# Side-chain replacements in a nanobody against an RlpA-like barrel protein

The target was the RlpA-like protein double-psi beta-barrel domain-containing protein from Hyphomicrobiales.

Target sequence: MRAQTTLLLCLTTSSLAFISVANAESGLASYYGYGKAGKGELTCAHRTRPFGSVLRVSYSGRTIQCRVNDRGPFIRGRIVDLSVPAARALGMMSAGVVRVSVD

Starting nanobody sequence: EVQLLESGGGEVQPGGSLRLSCAASGFTVSSNIMSWYRQAPGKQREWVSVILPDGTTRYAESVKGRFTISRDNAKNTLYLQMSSLRAEDTAVYYCVRIVYPDGPNTGEVEKYWGQGTLVTVKP

Predicted structure:
């Protein structure tokens, strides 16, 4: 009767932690600016996430949110392009192309 | 001098077809990421299609199955074959060369735009 309690605890903790970590997308980010760069909304380009959806993008201990309004990047290894306001808020401007995670 | 010169726009009935052309000079179309964008009256520019140097193509959901991007490397020309045209496809269509940064201290994506060609789908 008491062996059941020990089995439940082992299964729940290990499996859930692994699945959560495996869902993060990691890759390179660049940025774009037109006209009034620095005044615009926090936006991003992504190859597949729905227009209007909000991405959480993390770099160097910072996280920002951006609304998907364009497609791309169209180059292997890149996973997101950020508007200049988003890239500035993330602190990536002086580094240029950086590795990020996207939730 | 880098140039992108679109042509082939015009008036067409719903359900009709057009082929847009973009003659490029100053760079090689097959070695670059090439794209079509469009801008309807009163709207922001929106992405339509892309072709990569390796030949991979992608399309906006609104045009998938109706539009085909292609290129002729001998003529250094990009194409957009449009079929089953709808009133919502009325726009100025732009040929675009997209250049991604690959070095430190520069992270800005650059887009080089043609002058555009008008497509009007009449009621």
């Amino acid at each position: 009767m008491r062996a059941q309690t020990t089995l439940l605890l082992c299964l729940t903790t290990s499996s859930l932690a692994f699945i959560s970590v495996a869902n993060a997308e990691s890759g390179l980010a660049s940025y774009y600016g037109y006209g009034k760069a620095g005044k615009g909304e926090l936006t991003c380009a992504h190859r597949t996430r729905p227009f209007g959806s909000v991405l959480r993008v993390s770099y160097s201990g910072r996280t920002i949110q951006c609304r998907v309004n364009d497609r791309g990047p169209f180059i292997r290894g890149r996973i997101v392009d950020l508007s200049v306001p988003a890239a500035r808020a993330l602190g990536m401007m002086s580094a240029g192309v950086v590795r990020v995670s996207v939730d | 001098e880098v140039q992108l010169l679109e042509s082939g726009g015009g008036e067409v009935q719903p359900g009709g077809s057009l082929r847009l052309s973009c003659a490029a000079s100053g760079f090689t179309v097959s070695s670059n990421i090439m794209s079509w964008y469009r801008q309807a009256p009163g709207k922001q520019r929106e992405w339509v299609s892309v072709i990569l140097p390796d030949g991979t193509t992608r399309y906006a959901e609104s045009v998938k199955g109706r539009f085909t991007i292609s290129r002729d490397n001998a003529k250094n020309t990009l194409y957009l074959q449009m079929s089953s045209l709808r009133a919502e496809d009325t726009a100025v269509y732009y040929c675009v060369r997209i250049v991604y940064p690959d070095g430190p201290n520069t992270g800005e994506v650059e887009k080089y735009w043609g002058q555009g060609t008008l497509v009007t789908v009449k009621p």

All structures and binding outcomes described here were predicted by computation rather than measured.

## CDR3 and the framework near target Y31 and F74

Round 1 introduced V50→W + E108→V into the binder (numbered sequentially along its chain). V50, in CDR2, had rested against target F74, and E108, in CDR3, against target Y31. The variant was predicted to bind far worse than its parent, the starting sequence, and had no reliable bound pose. Tryptophan may have crowded F74, but the two replacements could not be judged separately.

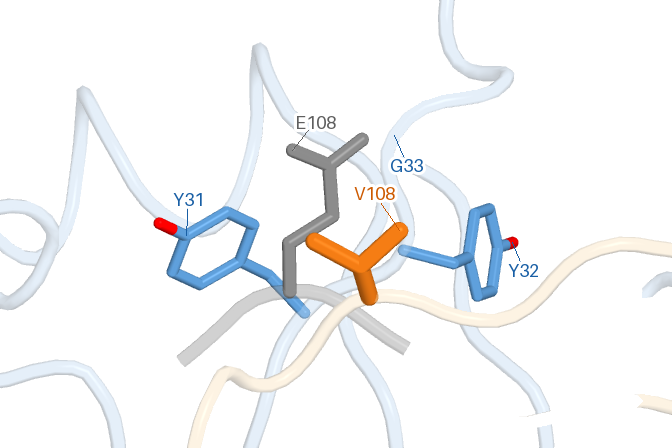
E108→V beside target Y31, Y32 and G33, with the old side chain in gray, the new one in orange and target residues in blue. Dashes in these pictures mark polar contacts in a single prediction; the text follows the consensus of the predictions, so the two can differ.

Round 2 tested G107→I + E108→Y in CDR3. Both original residues met target Y31, G107 through backbone hydrogen bonds and E108 through packing. The pair was likely a large setback, and no dependable complex emerged. Glycine allows backbone shapes and close approaches that isoleucine resists, which could explain the loss, although the tyrosine may also have contributed.

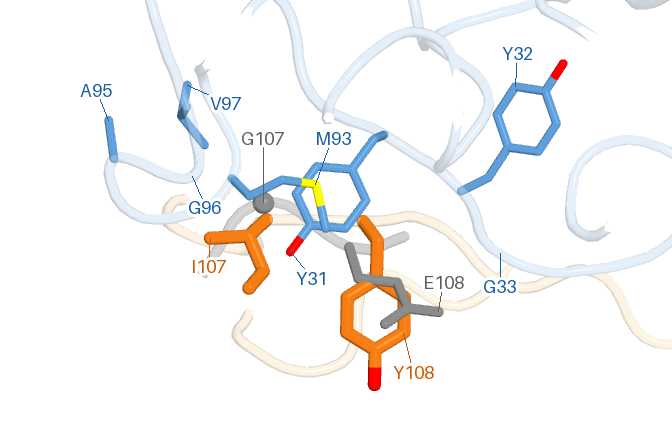
G107→I + E108→Y with target Y31, Y32, G33 and M93.

Round 3 combined Y100→F + N105→K in CDR3. Y100 had packed against target P73, F74 and I75 and hydrogen-bonded to the F74 backbone, while N105 only grazed target S94, A95 and G96. The predicted change in binding was a large decrease, with the binder's placement left uncertain. Phenylalanine lacks tyrosine's hydrogen-bonding hydroxyl, a plausible cause that could not be separated from the added lysine.

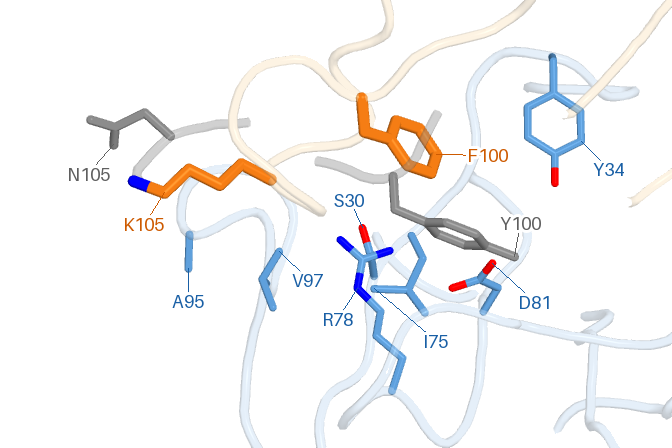
Y100→F + N105→K with target I75, R78, D81 and A95.

## CDR3 along the target loop from P73 to R78

Round 4 made Y100→W alone, replacing the ring that lay against target P73, F74 and I75. The sequence containing it was predicted to bind more loosely than the parent sequence. Its contacts could not be assigned with confidence. Aromatic character was apparently insufficient, perhaps because tryptophan is larger and places its hydrogen-bond donor differently.

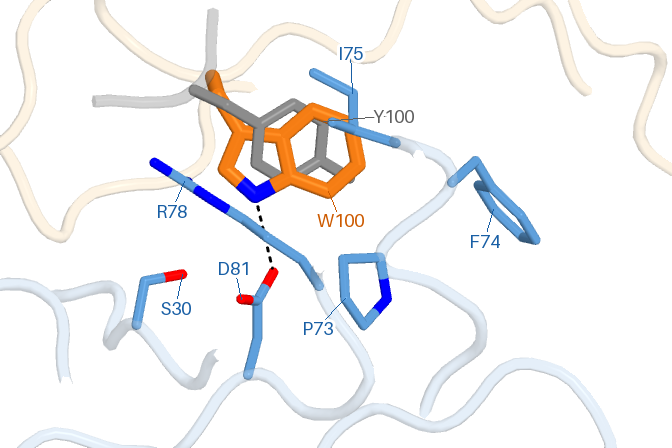
Y100→W with target P73, F74, I75, R78 and D81.

Round 5 tested P101→W in CDR3. The proline had contacted target S30 and V97, and its backbone had hydrogen-bonded to target R78. With this replacement, the binder was expected to bind much like the parent sequence, which was retained. W101 kept the backbone bond but lost the packing, while binder Y100, E108 and V109 gained contacts with target R78, G33 and Y32, respectively. These changes may have offset one another.

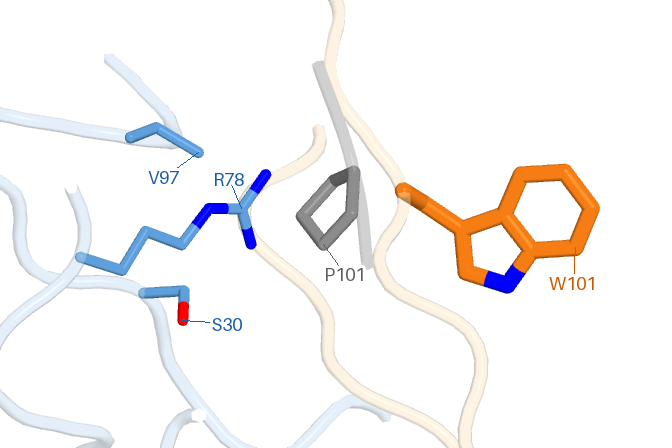
P101→W with target S30, R78 and V97.

Round 6 introduced Y100→V, removing the tyrosine that hydrogen-bonded to the target F74 backbone. The predicted affinity trailed that of the parent sequence, and the binder had no well-defined position on the target. Valine is hydrophobic, but it was probably too short to cover target P73 to I75, and its side chain cannot form hydrogen bonds.

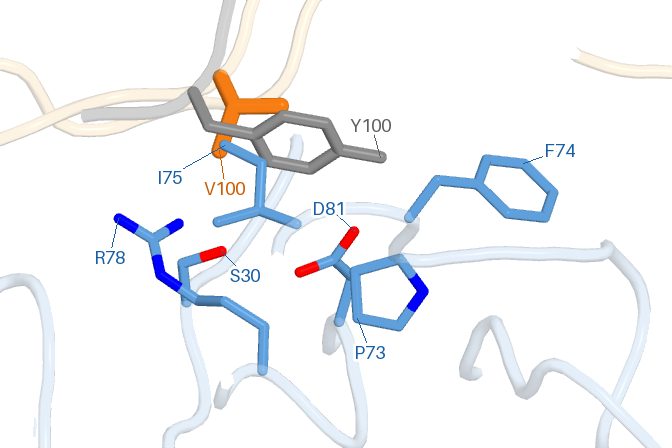
Y100→V with target P73, F74, I75, R78 and D81.

Round 7 placed Y100→R at the same contact with target P73, F74 and I75. This variant was computed to bind far worse than the parent sequence and yielded no trustworthy pose. A flexible, positively charged side chain was probably a poor match for a nonpolar patch bordered by target R78.

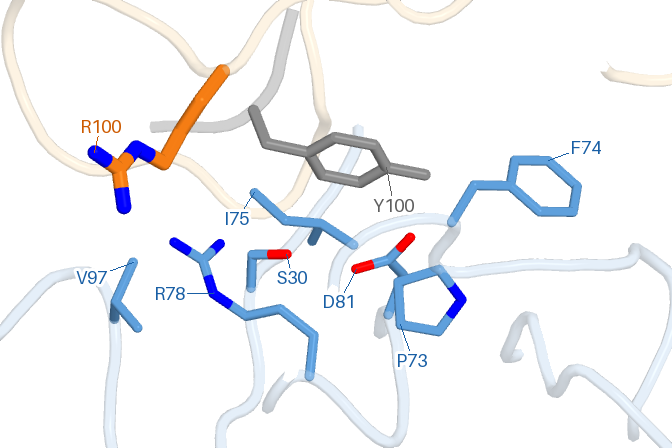
Y100→R, laid onto the earlier design's pose, with target P73, F74, I75, R78 and D81.

Round 8 paired D102→Y + G107→L in CDR3. D102 had lightly brushed target R78, and the G107 backbone had hydrogen-bonded to target Y31. The prediction pointed to a major setback, without a settled binding geometry. As in round 2, a bulky residue at 107 may have disturbed the backbone pairing, but the loss of a negative charge near R78 was another possible cause.

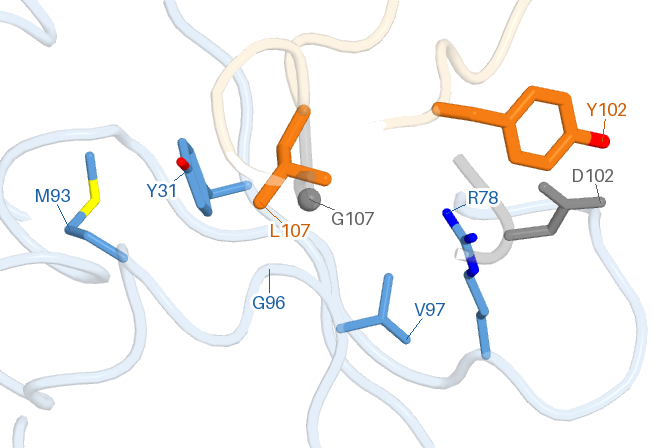
D102→Y + G107→L with target Y31, R78, M93, G96 and V97.

Round 9 made P101→A, removing the proline ring that lay against target S30 and V97. Essentially no change in binding was predicted, and the starting sequence remained the parent. A101 preserved the backbone hydrogen bond to target R78, and binder Y100 gained packing against that arginine. The similar results for alanine and tryptophan suggested that the backbone mattered more than the side chain here.

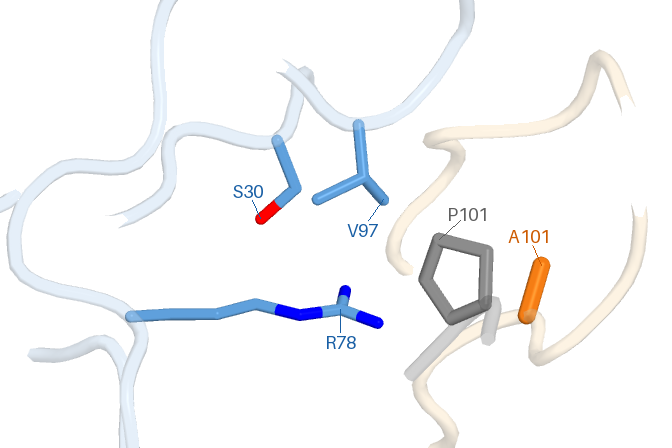
P101→A with target S30, R78 and V97.

## CDR3 between target R78 and the M93 to V97 segment

Round 10 combined P101→F + N105→G. P101 had touched target S30 and V97 and bonded to R78, whereas N105 had only skimmed target S94 to G96. The resulting sequence was predicted to bind more tightly and became the parent sequence.

F101 kept the backbone bond to R78, and G105 lay loosely against target Y31 and M93 to G96. New packing appeared between binder framework Y37 and target D70, binder Y100 and target R78, and binder V109 and target Y32. Glycine may have let CDR3 settle more closely, a reading consistent with the neutral results at 101, but neither replacement was tested alone.

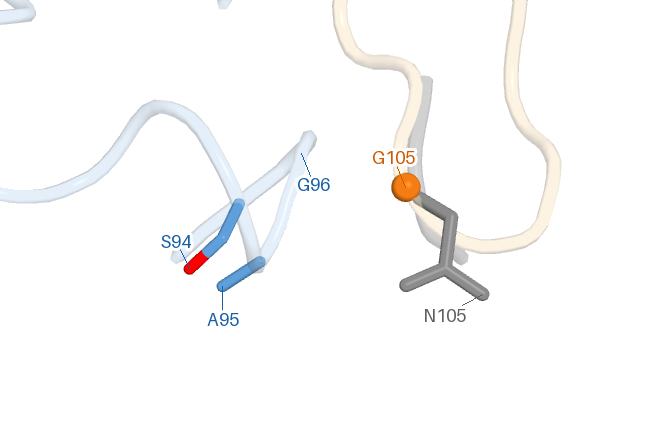
N105→G with target S94, A95 and G96.

Round 11 introduced D102→V into the new parent sequence, where the aspartate made marginal contact with target R78 and V97. On this binder, the replacement was predicted to loosen binding. V102 still grazed R78, while binder E108 gained packing and V109 a backbone hydrogen bond with target G33. Those gains did not explain the decline, which may have reflected lost attraction between aspartate and arginine.

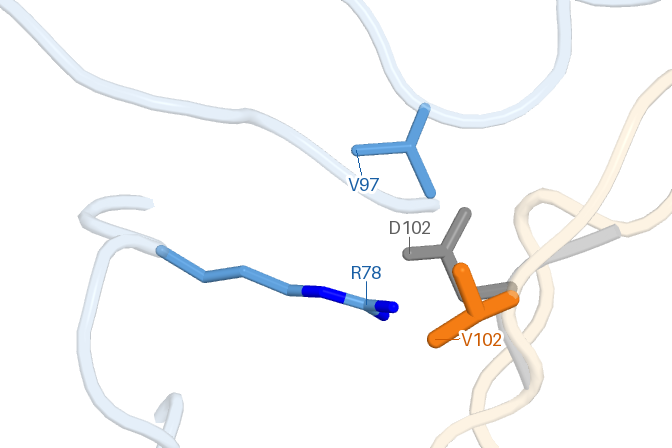
D102→V with target R78 and V97.

Round 12 tested Y100→I. The tyrosine now lay against target R78 as well as P73, F74 and I75, and still bonded to the F74 backbone. The modelled affinity fell far below that of the parent sequence, and no credible complex was obtained. Like valine, isoleucine probably could not supply the reach, flat surface or polar tip of tyrosine.

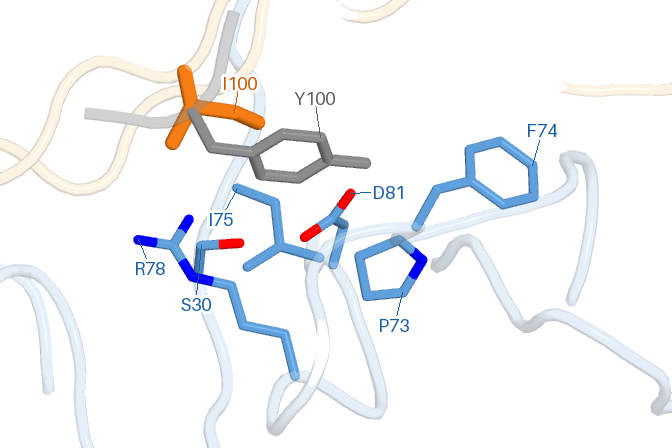
Y100→I with target P73, F74, I75, R78 and D81.

Round 13 made Y100→G + D102→Y, altering both the packing along target P73 to R78 and the light contact of D102 with target R78 and V97. The variant was expected to bind far worse than the parent sequence, and its pose was unresolved. A tyrosine two positions away apparently did not compensate for removing the side chain at 100, and may have carried its own cost.

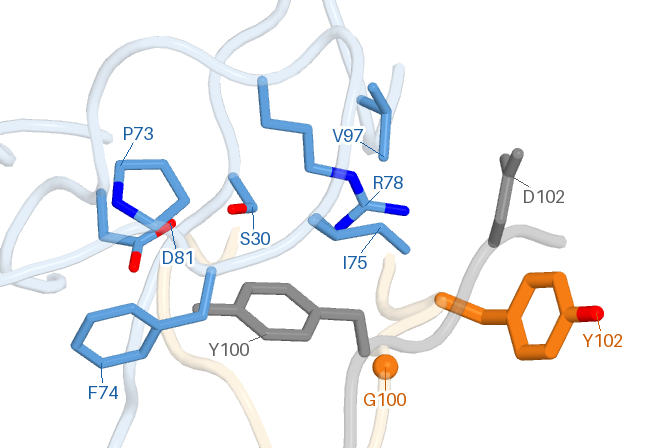
Y100→G + D102→Y, laid onto the earlier design's pose, with target P73, F74, I75, R78 and V97.

## Contacts around target Y31, Y34 and F74

Round 14 introduced E110→R at a CDR3 position with no persistent target contact. The replacement was a predicted improvement and was carried into the parent sequence alongside F101 and G105. R110 made only glancing contact with target Y34, too little to account clearly for the gain. The charge reversal may have improved local electrostatics or the conformation of the loop.

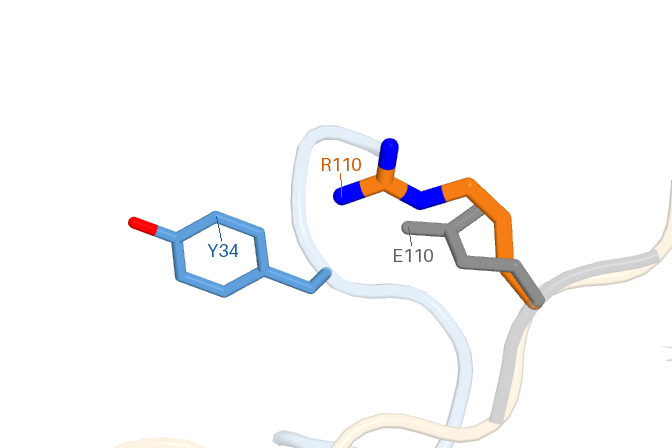
E110→R with target Y34.

Round 15 paired I33→M + Y100→W. Binder I33, in CDR1, had packed against target F74. Y100 held its earlier contacts and, in this parent sequence, also hydrogen-bonded to target D81. Computed binding showed a large decrease.

M33 still met F74, but W100 retained only packing against target I75 and lost the tyrosine's hydrogen bonds. Binder I98 lost contact with target F74, and V109 with target D81, although the binder F101 backbone gained a bond to target R78. Because tryptophan alone had been unfavorable in round 4, it probably explained at least part of the loss.

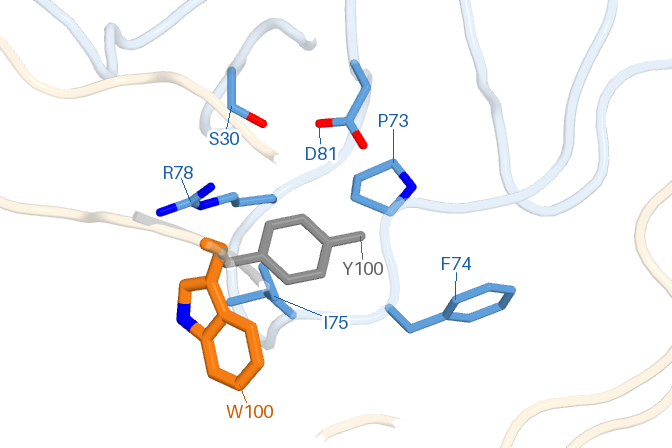
Y100→W with target P73, F74, I75, R78 and D81.

Round 16 tested E108→G, removing a side chain that lay against target Y31 and Y34. The predicted affinity exceeded that of the parent sequence, and the replacement was kept.

The G108 backbone hydrogen-bonded to target R78, as did that of binder F101. Binder G105 gained a backbone bond with target S94, and L52 in CDR2 gained packing against target F74. In exchange, binder G107 gave up part of its hydrogen bonding to target Y31, and V109 lost its backbone bond to that residue. Glycine probably allowed the loop to rearrange and use its backbone more effectively.

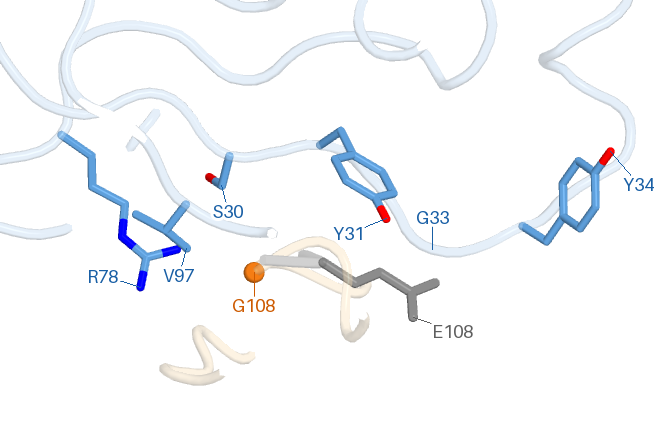
E108→G with target Y31, G33, Y34 and R78.

## The interface as a whole

The best design overall carried P101→F + N105→G + E108→G + E110→R. It was predicted to bind far better than the starting nanobody, with a confidently modelled interface.

Final sequence: EVQLLESGGGEVQPGGSLRLSCAASGFTVSSNIMSWYRQAPGKQREWVSVILPDGTTRYAESVKGRFTISRDNAKNTLYLQMSSLRAEDTAVYYCVRIVYFDGPGTGGVRKYWGQGTLVTVKP

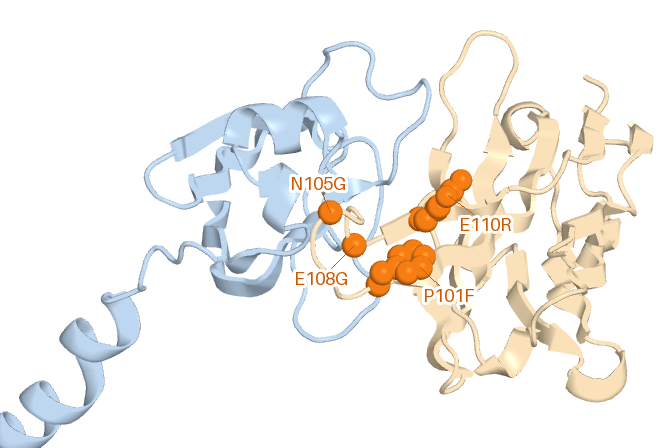
The final complex, with the target in pale blue, the binder in pale orange and the side chains that differ from the start as orange spheres.

The predictions favored tyrosine at binder position 100, where it packed against target P73, F74, I75 and R78 and hydrogen-bonded to the F74 backbone and D81. Hydrophobic binder residues I33, V50, L52 and I98 gathered around target F74, and framework W47 rested against target R71. Polar contacts complemented this packing: binder D102 formed a salt bridge with target R78, while target D70 formed a salt bridge with binder K111 and a hydrogen bond with binder Y37.

Further along CDR3, the predictions favored glycine at 105, 107 and 108, whose backbones bonded to target S94, Y31 and R78, respectively, although only the change at 108 was tested in isolation. The compact binder V109 packed against target Y31, Y32 and D81 and bonded to the target G33 backbone. Position 101 tolerated small and large side chains, and arginine was preferred over glutamate at 110.

The predictions disfavored every variant that replaced Y100 or removed the acid at 102, as well as the paired replacements that added bulk at 50 or 107. Overall, they favored keeping the tyrosine and its hydrophobic neighbors intact while leaving the CDR3 backbone free to approach the target.